# Nanobody design against a cytosolic protein from Bacillaceae

The target is a cytosolic protein from Bacillaceae.

Target sequence: MNRFKKQCETSDNHKEPELRTRYYKANFQQVFQTVEKILGTDPSVTVVSISSEHGEISAETHDGIPAFLVVTVITLRPYETAVDILLSSEKFYIAGAYPIIKNKVSDLYSKLGESLPAAGSGKYGN

Starting nanobody, numbered sequentially along the chain: QVQLVESGGGLVQAEGSLRLSCLVSGDISNVLYLGWYRQAPGKQREFVARISSLDRIRYADSVRGRFTISKDNSKKTLYLQMGSLQPEDTAVYYCRLRSYSDYWGQGTQVTVSS

Folding the sequences together gives this model.
């Protein structure tokens, strides 16, 4: 059952370093707007909902293995903002799906890093 | 199709404890995470804690160390154990289930007196 994961989710204590929660030296609005822009300009992504109140953007991804994406933006201090990424698909049970889904998470973090100054990863993993 | 019912709220003295429960009914096959939010009078609803289907937990800084989120899948119940309560914790607490859709309970009042 668990050999084909239904979700790929970042966290502060994730065993895989590239999937540890990333933090940016920026405020909520700067990070949230950057996420919104990246997702809104990606032709393989259809934004489903934007909630600045809850710090969430959800979307459907259409490239490779289609998935549901939730990006969560949480500001801990005035210039320390976390981004967590969750991808889920009914088709994650297909052999080879996990590396593809993991790469989608890594690619989103890479794009964020091009626009926002990094403040670390996995900071509160206890 | 999904329903959330909170319970366990009430009046408690400062430094006291409460345990909130949220009973989940309906189709939970696509749950991404469960969480607690709260809203004090005149304030925005704010994040408190969440636990994902992979058991990854996140807390708001204001409650870290004092509150513990947990779930019991066999009972379809989400919990929030609240300790060291202060008057600033007074709020309506909402259970949230995030799947491909977004579900909220009606809320339960927690009042912490000094």
């Amino acid at each position: 059952m668990n050999r084909f994961k239904k979700q790929c989710e970042t966290s502060d204590n994730h065993k895989e370093p590239e999937l540890r929660t990333r933090y940016y030296k920026a405020n909520f609005q700067q990070v949230f707007q950057t996420v919104e822009k990246i997702l809104g300009t990606d032709p393989s992504v259809t934004v489903v909902s934007i909630s600045s109140e809850h710090g969430e953007i959800s979307a459907e991804t259409h490239d490779g293995i289609p998935a549901f994406l939730v990006v969560t933006v949480i500001t801990l201090r005035p210039y320390e903002t976390a981004v967590d990424i969750l991808l889920s698909s009914e088709k994650f049970y297909i052999a080879g799906a996990y590396p593809i889904i993991k790469n989608k998470v890594s690619d989103l973090y890479s794009k964020l890093g091009e626009s926002l100054p990094a403040a670390g990863s996995g900071k509160y993993g206890n | 199709q999904v329903q959330l019912v909170e319970s366990g709220g009430g009046l408690v003295q400062a430094e006291g404890s409460l345990r909130l429960s949220c009973l989940v009914s309906g189709d939970i096959s696509n749950v991404l995470y469960l969480g607690w939010y709260r809203q004090a009078p005149g304030k925005q609803r704010e994040f408190v804690a969440r636990i994902s289907s992979l058991d990854r937990i996140r807390y708001a800084d204001s409650v870290r160390g004092r509150f513990t989120i947990s779930k019991d899948n066999s009972k379809k119940t989400l919990y929030l154990q609240m300790g060291s309560l202060q008057p600033e914790d007074t709020a309506v607490y909402y259970c949230r289930l995030r799947s491909y859709s977004d579900y909220w309970g009606q809320g339960t009042q927690v009042t912490v007196s000094s």

All structures and binding effects described here are computed, and none has been measured.

## The binder loops facing target S58, Q7 and T72

Step 1 changes R98->H in CDR3 and gives a large predicted loss against the starting design. The arginine hydrogen-bonds to target S58, whereas histidine only grazes target E56, S58 and V70. Binder Y33 also trades its hydrogen bond to target E56 for contact with V70. Histidine is shorter and mostly uncharged, so it probably lacks the reach and charge that suit this acidic neighbourhood.

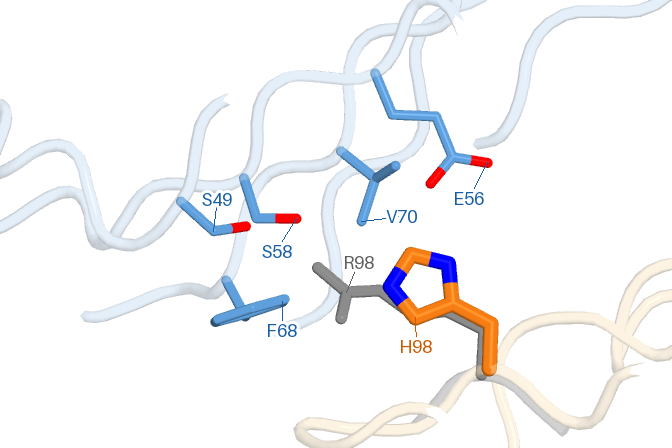
R98->H near target E56, S58 and V70, with the old side chain in gray, the new one in orange and target residues in blue. In every panel, a dashed line is a polar contact in that particular model; a bond that most other predictions lack is treated as absent in the text.

Step 2 combines S52->P and S53->R in CDR2 with R98->T, and the predicted loss is again large. The original residues hydrogen-bond to target E9, Q7 and S58, respectively. The variant cannot be placed reliably on the target, so its contacts are unknown. Proline has no hydroxyl, arginine is much bulkier than serine, and threonine is short, but no single change can be blamed.

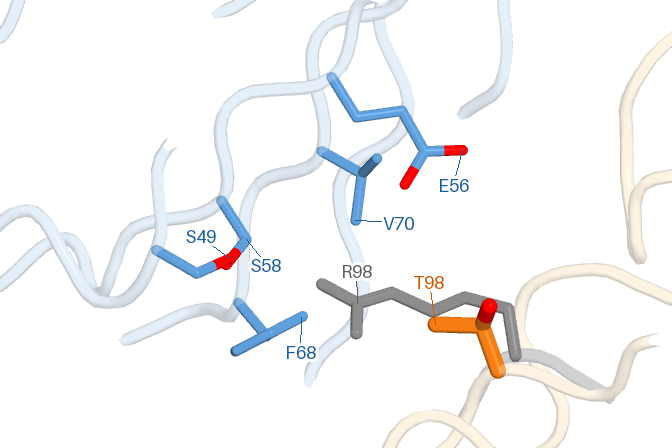
R98->T near target E56, S58 and V70, with the variant laid onto the earlier design's pose.

In step 3, L54->F in CDR2 brings a large predicted loss. Both side chains rest against target Q7, so the ring finds no new partner. Meanwhile binder R50 loses its close fit against target T72, and binder R56 loses a hydrogen bond to target H14. The extra bulk may nudge the loop out of position.

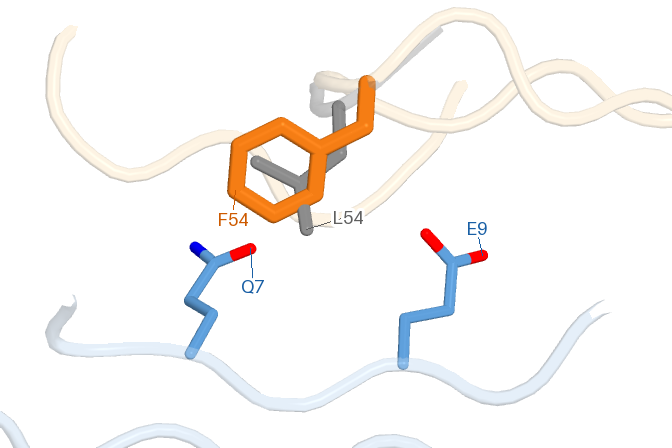
L54->F beside target Q7 and E9.

Step 4, R50->H in CDR2, also produces a large predicted loss. The arginine lies against target T72 and hydrogen-bonds to it, while the histidine variant has no dependable binding pose. A long, positive side chain plausibly suits a site with target E9, E56 and D84 nearby. The starting design remains the running best.

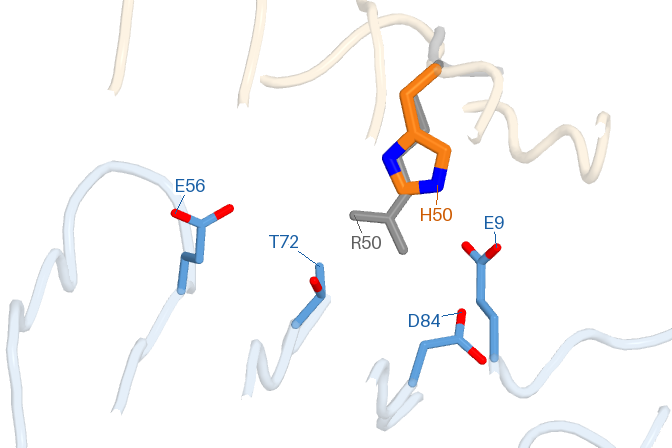
R50->H among target E9, E56, T72 and D84.

## Around target F68, L86 and E9

Step 5 makes L32->F in CDR1, D55->G in CDR2 and Y100->R in CDR3, which together yield a predicted gain. Binder L32 touches target F68 and L86, and phenylalanine extends that coverage to V70 and S88, as a broader nonpolar side chain can. Binder R100 keeps the tyrosine's contact with target F68 and adds salt bridges to E60 and E90. Binder position 55 has no consistent contact before or after, though glycine removes a negative charge and frees the backbone.

The neighbours adjust too. Binder R50 gains a salt bridge to target D84, binder Y33 exchanges its bond to target E56 for contact with L86, and binder L54 moves from target Q7 to E9. Binder R56 loses its bond to target H14. The credit cannot be divided among the three changes, and all are carried forward in the new running best.

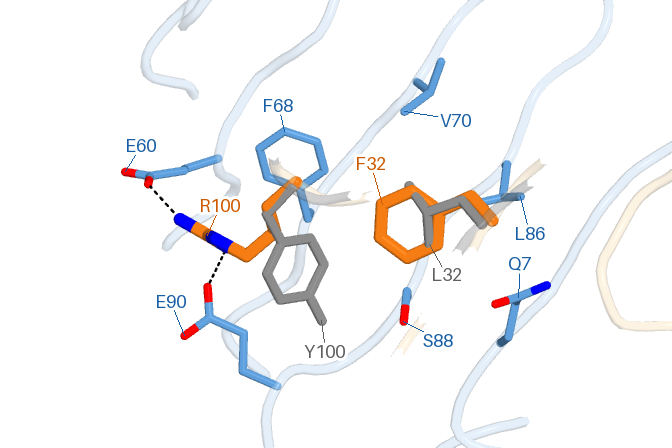
L32->F and Y100->R with target E60, F68, V70, L86, S88 and E90.

Step 6 tries F32->W, with a large predicted loss against this running best. Tryptophan touches the same target residues as phenylalanine: F68, V70, L86 and S88. Binder Y33 regains its bond to target E56, and binder D61 meets target L76. However, CDR2 loses the close contact of R50 with target T72, along with the L54 contact and R56 salt bridge to target E9. The larger ring seems to disturb the fit elsewhere without reaching anything new.

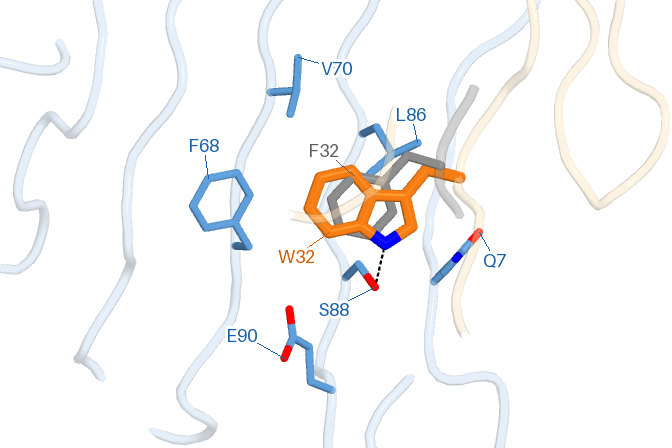
F32->W against target F68, V70, L86 and S88.

A predicted loss follows from S99->V in CDR3 at step 7. Serine only brushes target F68, and valine makes no consistent contact. This small difference does not explain the result, though a branched side chain could alter the loop between binder R98 and R100.

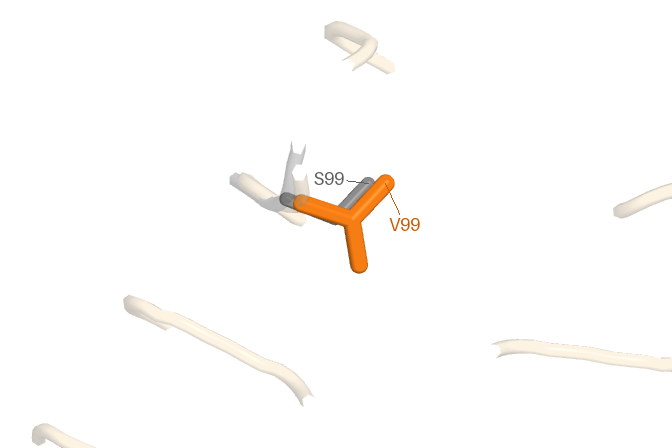
S99->V, with no target residue close enough to be drawn.

Step 8 adds a methyl group through S52->T, and the outcome is a large predicted loss. Threonine keeps the hydrogen bond to target E9 and presses more closely against that residue, while binder Y33 leaves target L86 and bonds to E56. The site may have little room beyond a serine, so keeping the hydroxyl is not enough.

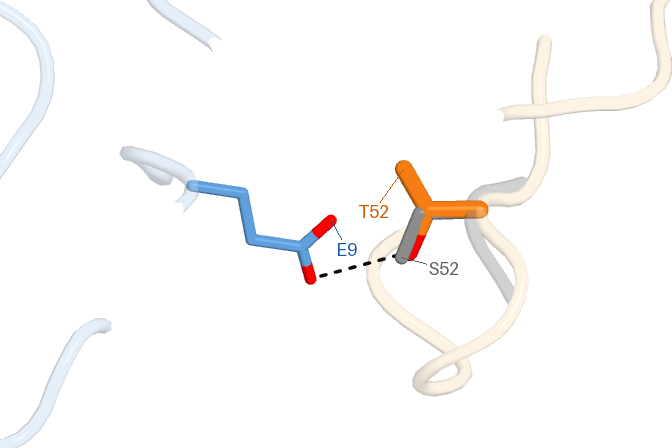
S52->T beside target E9.

With F32->Q, step 9 incurs a large predicted loss. Glutamine still touches target F68 and L86 and forms a hydrogen bond to S88, but it no longer covers V70. Binder Y33 again switches from target L86 to E56, and binder R56 loses its salt bridge to target E9. A polar amide is probably a poor cover for this mostly nonpolar patch. Together with the tryptophan result, this suggests that both size and hydrophobicity matter here.

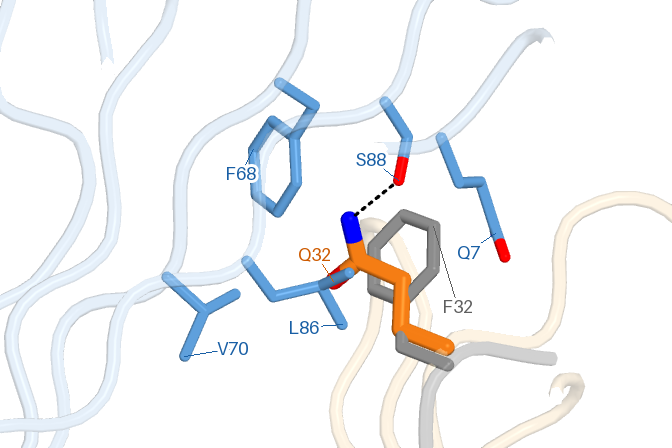
F32->Q against target F68, V70, L86 and S88.

Step 10 moves along CDR1 to Y33->M, for a large predicted loss. Tyrosine sits against target L86, whereas methionine has no lasting contact with the target. Binder F32 also loses touch with target V70, which hints that the tyrosine helps position its neighbour.

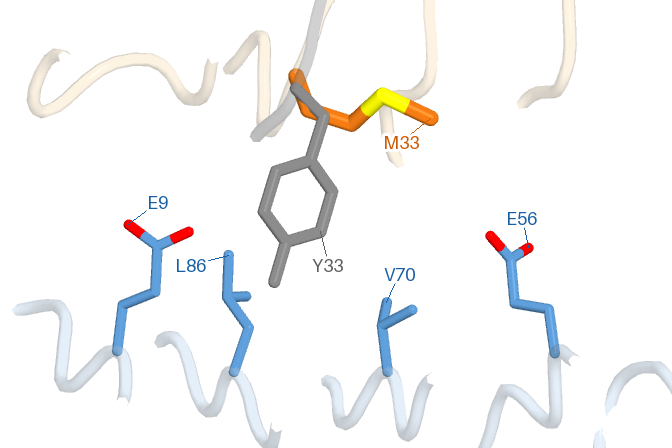
Y33->M near target E9, E56, V70 and L86.

Y33->L, in step 11, likewise results in a large predicted loss. Leucine keeps the contact with target L86, yet binder F32 again loses V70. Binder L54 separates from target E9, and binder R56 loses its hydrogen bond to target S11. Since both replacements disturb F32, the shape of the tyrosine probably matters beyond simply touching L86.

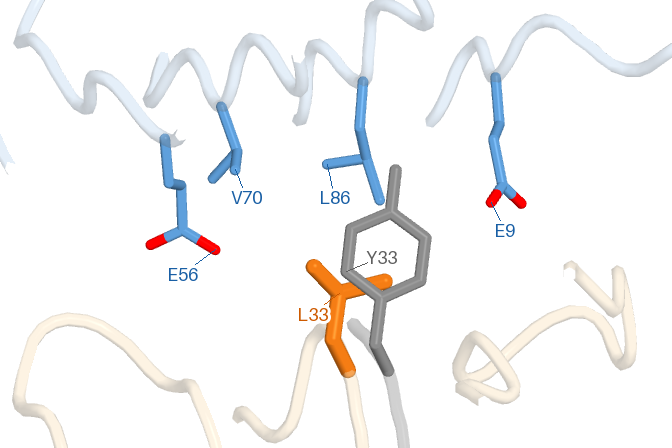
Y33->L near target E9, E56, V70 and L86.

## CDR2 and the target surface near S11 and D12

Step 12 introduces R56->L and gives a predicted loss. Leucine lies against target E9 and S11 as arginine does, but cannot form the salt bridge to E9 or the hydrogen bond to S11. Binder L54 also loses contact with target E9. The cost could come from the missing polar bonds or from holding a bulky nonpolar group against a polar surface, and this step cannot separate the two.

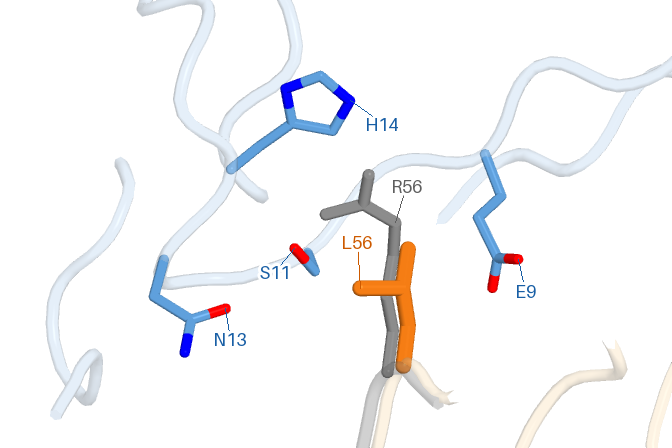
R56->L beside target E9, S11, N13 and H14.

At step 13, S52->E leads to a large predicted loss. Serine hydrogen-bonds to target E9, while the glutamate variant has no trustworthy placement on the target. A longer, negative side chain would be expected to crowd and repel E9, in keeping with the tight site suggested by threonine.

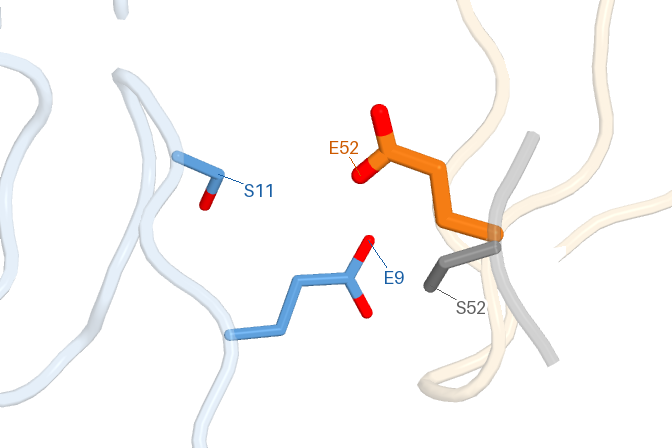
S52->E near target E9 and S11.

The change in step 14 is R58->F, and its predicted loss is large. Binder R58 forms salt bridges with target D12 and D84, hydrogen-bonds to T21 and lies against I74. Phenylalanine keeps only the I74 contact. Binder D61 reaches target L76, but binder L54 loses target E9. The likely problem is that the target's aspartates are left beside a ring that cannot balance their charge.

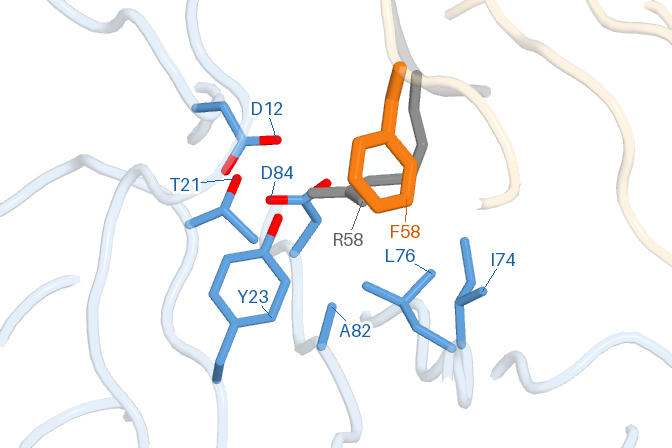
R58->F among target D12, T21, Y23, I74 and D84.

## The flanks of the binding loops

Step 15 makes N30->R in CDR1 and gives a predicted gain. Neither side chain contacts the target consistently at this stage, so the contacts do not explain the result. Longer-range attraction to the target's acidic residues is one possibility. R30 is carried forward in the new running best.

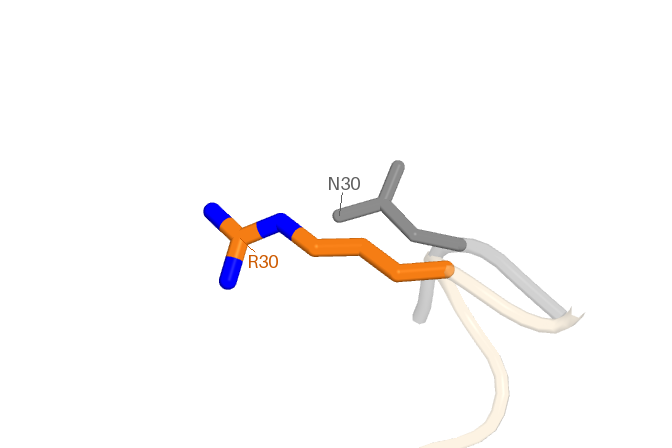
N30->R, with no target residue close enough to be drawn.

Step 16 places R96->P at the base of CDR3, with a predicted loss. The arginine's salt bridge to target E56 gives way to a proline contact with target H54, and the binder shifts on the target. Binder R30 now touches target F68 and pairs with E60. In exchange, binder R50 loses its close contact with target T72, binder S53 its bond to target Q7, and binder R56 its contact with target H14. The salt bridge may help anchor the pose, although proline's backbone constraint could also be responsible.

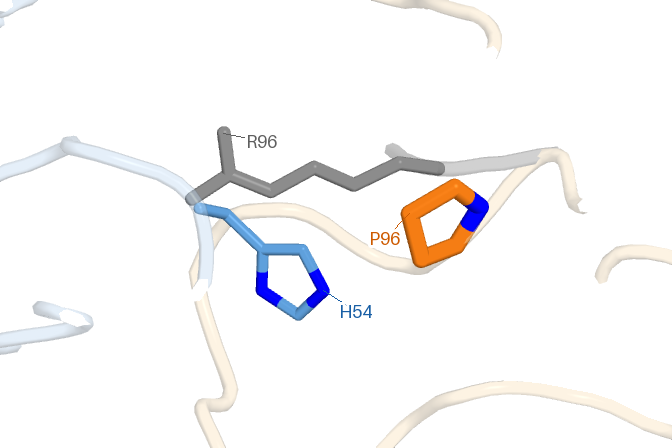
R96->P beside target H54, with the old binder laid onto the new pose.

In step 17, R56->G yields a predicted gain. In the running best, this arginine lies along target E9, S11 and H14, with a salt bridge to E9 and a hydrogen bond to H14. Glycine only skims E9 and S11, and binder Y33 also loses a contact with target V70, so the contacts do not account for the gain.

One reading also fits the leucine result from step 12, though that variant lacks R30. A bulky side chain may be costly here, with arginine partly compensating through polar bonds, leucine unable to do so, and glycine avoiding the cost. Glycine may also let the CDR2 turn relax. G56 is carried forward.

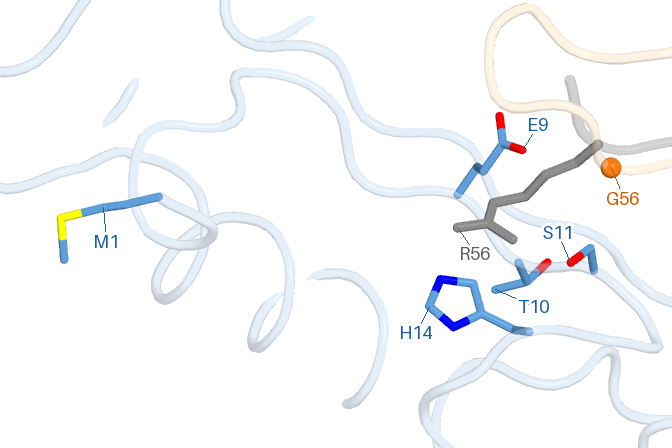
R56->G near target E9, T10, S11 and H14.

## The complex as a whole

The design from step 17 is the overall best. It carries N30->R, L32->F, D55->G, R56->G and Y100->R, and shows a large predicted gain over the start, with a confidently modelled interface.

Final sequence: QVQLVESGGGLVQAEGSLRLSCLVSGDISRVFYLGWYRQAPGKQREFVARISSLGGIRYADSVRGRFTISKDNSKKTLYLQMGSLQPEDTAVYYCRLRSRSDYWGQGTQVTVSS

In this model, binder R30 hydrogen-bonds to target S88 and the backbone of S89, and binder R98 joins R96 in pairing with target E56. The framework contributes as well: binder Y37 and W104 meet target H54, while binder F47, D61 and R64 touch target I74, L76 and Y124, respectively. Like charges remain close between binder R30 and target K6, and between binder D102 and target E56. The framework contacts and these like-charge pairs are not probed separately.

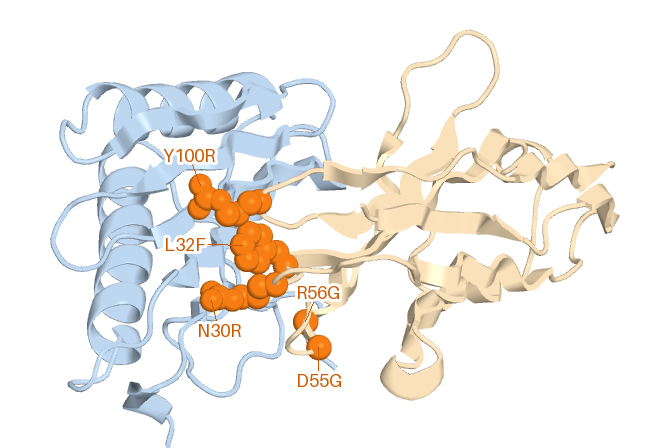
The whole final complex, with the target in pale blue, the binder in pale orange and side chains that differ from the start as orange spheres.

## What this target wants from a binder

The predictions favor an aromatic core surrounded by long, positive side chains. Phenylalanine at binder position 32 covers target F68, V70, L86 and S88, with tyrosine at 33 supporting it. Binder R50 and R58 serve target T72, D84 and D12, while binder R96 and R98 serve target E56 and S58. Arginine is also favored at binder position 30, and at 100, where it reaches target E60 and E90 but is tested only alongside other changes.

Along the target strand bearing Q7 and E9, the predictions favor a compact CDR2: serine at 52, leucine over phenylalanine at 54, and glycine at 56. Binder S53 and G55 fit this picture, though neither is tested alone.

They disfavor replacing binder R50, R58, R96 or R98 with the rings tried here, adding bulk or negative charge at 52, tryptophan or glutamine at 32, methionine or leucine at 33, leucine at 56, and valine at 99. An added contact is a poor guide by itself, since the Y33 bond to target E56 reappears in variants with large predicted losses, while removing the R56 side chain brings a predicted gain.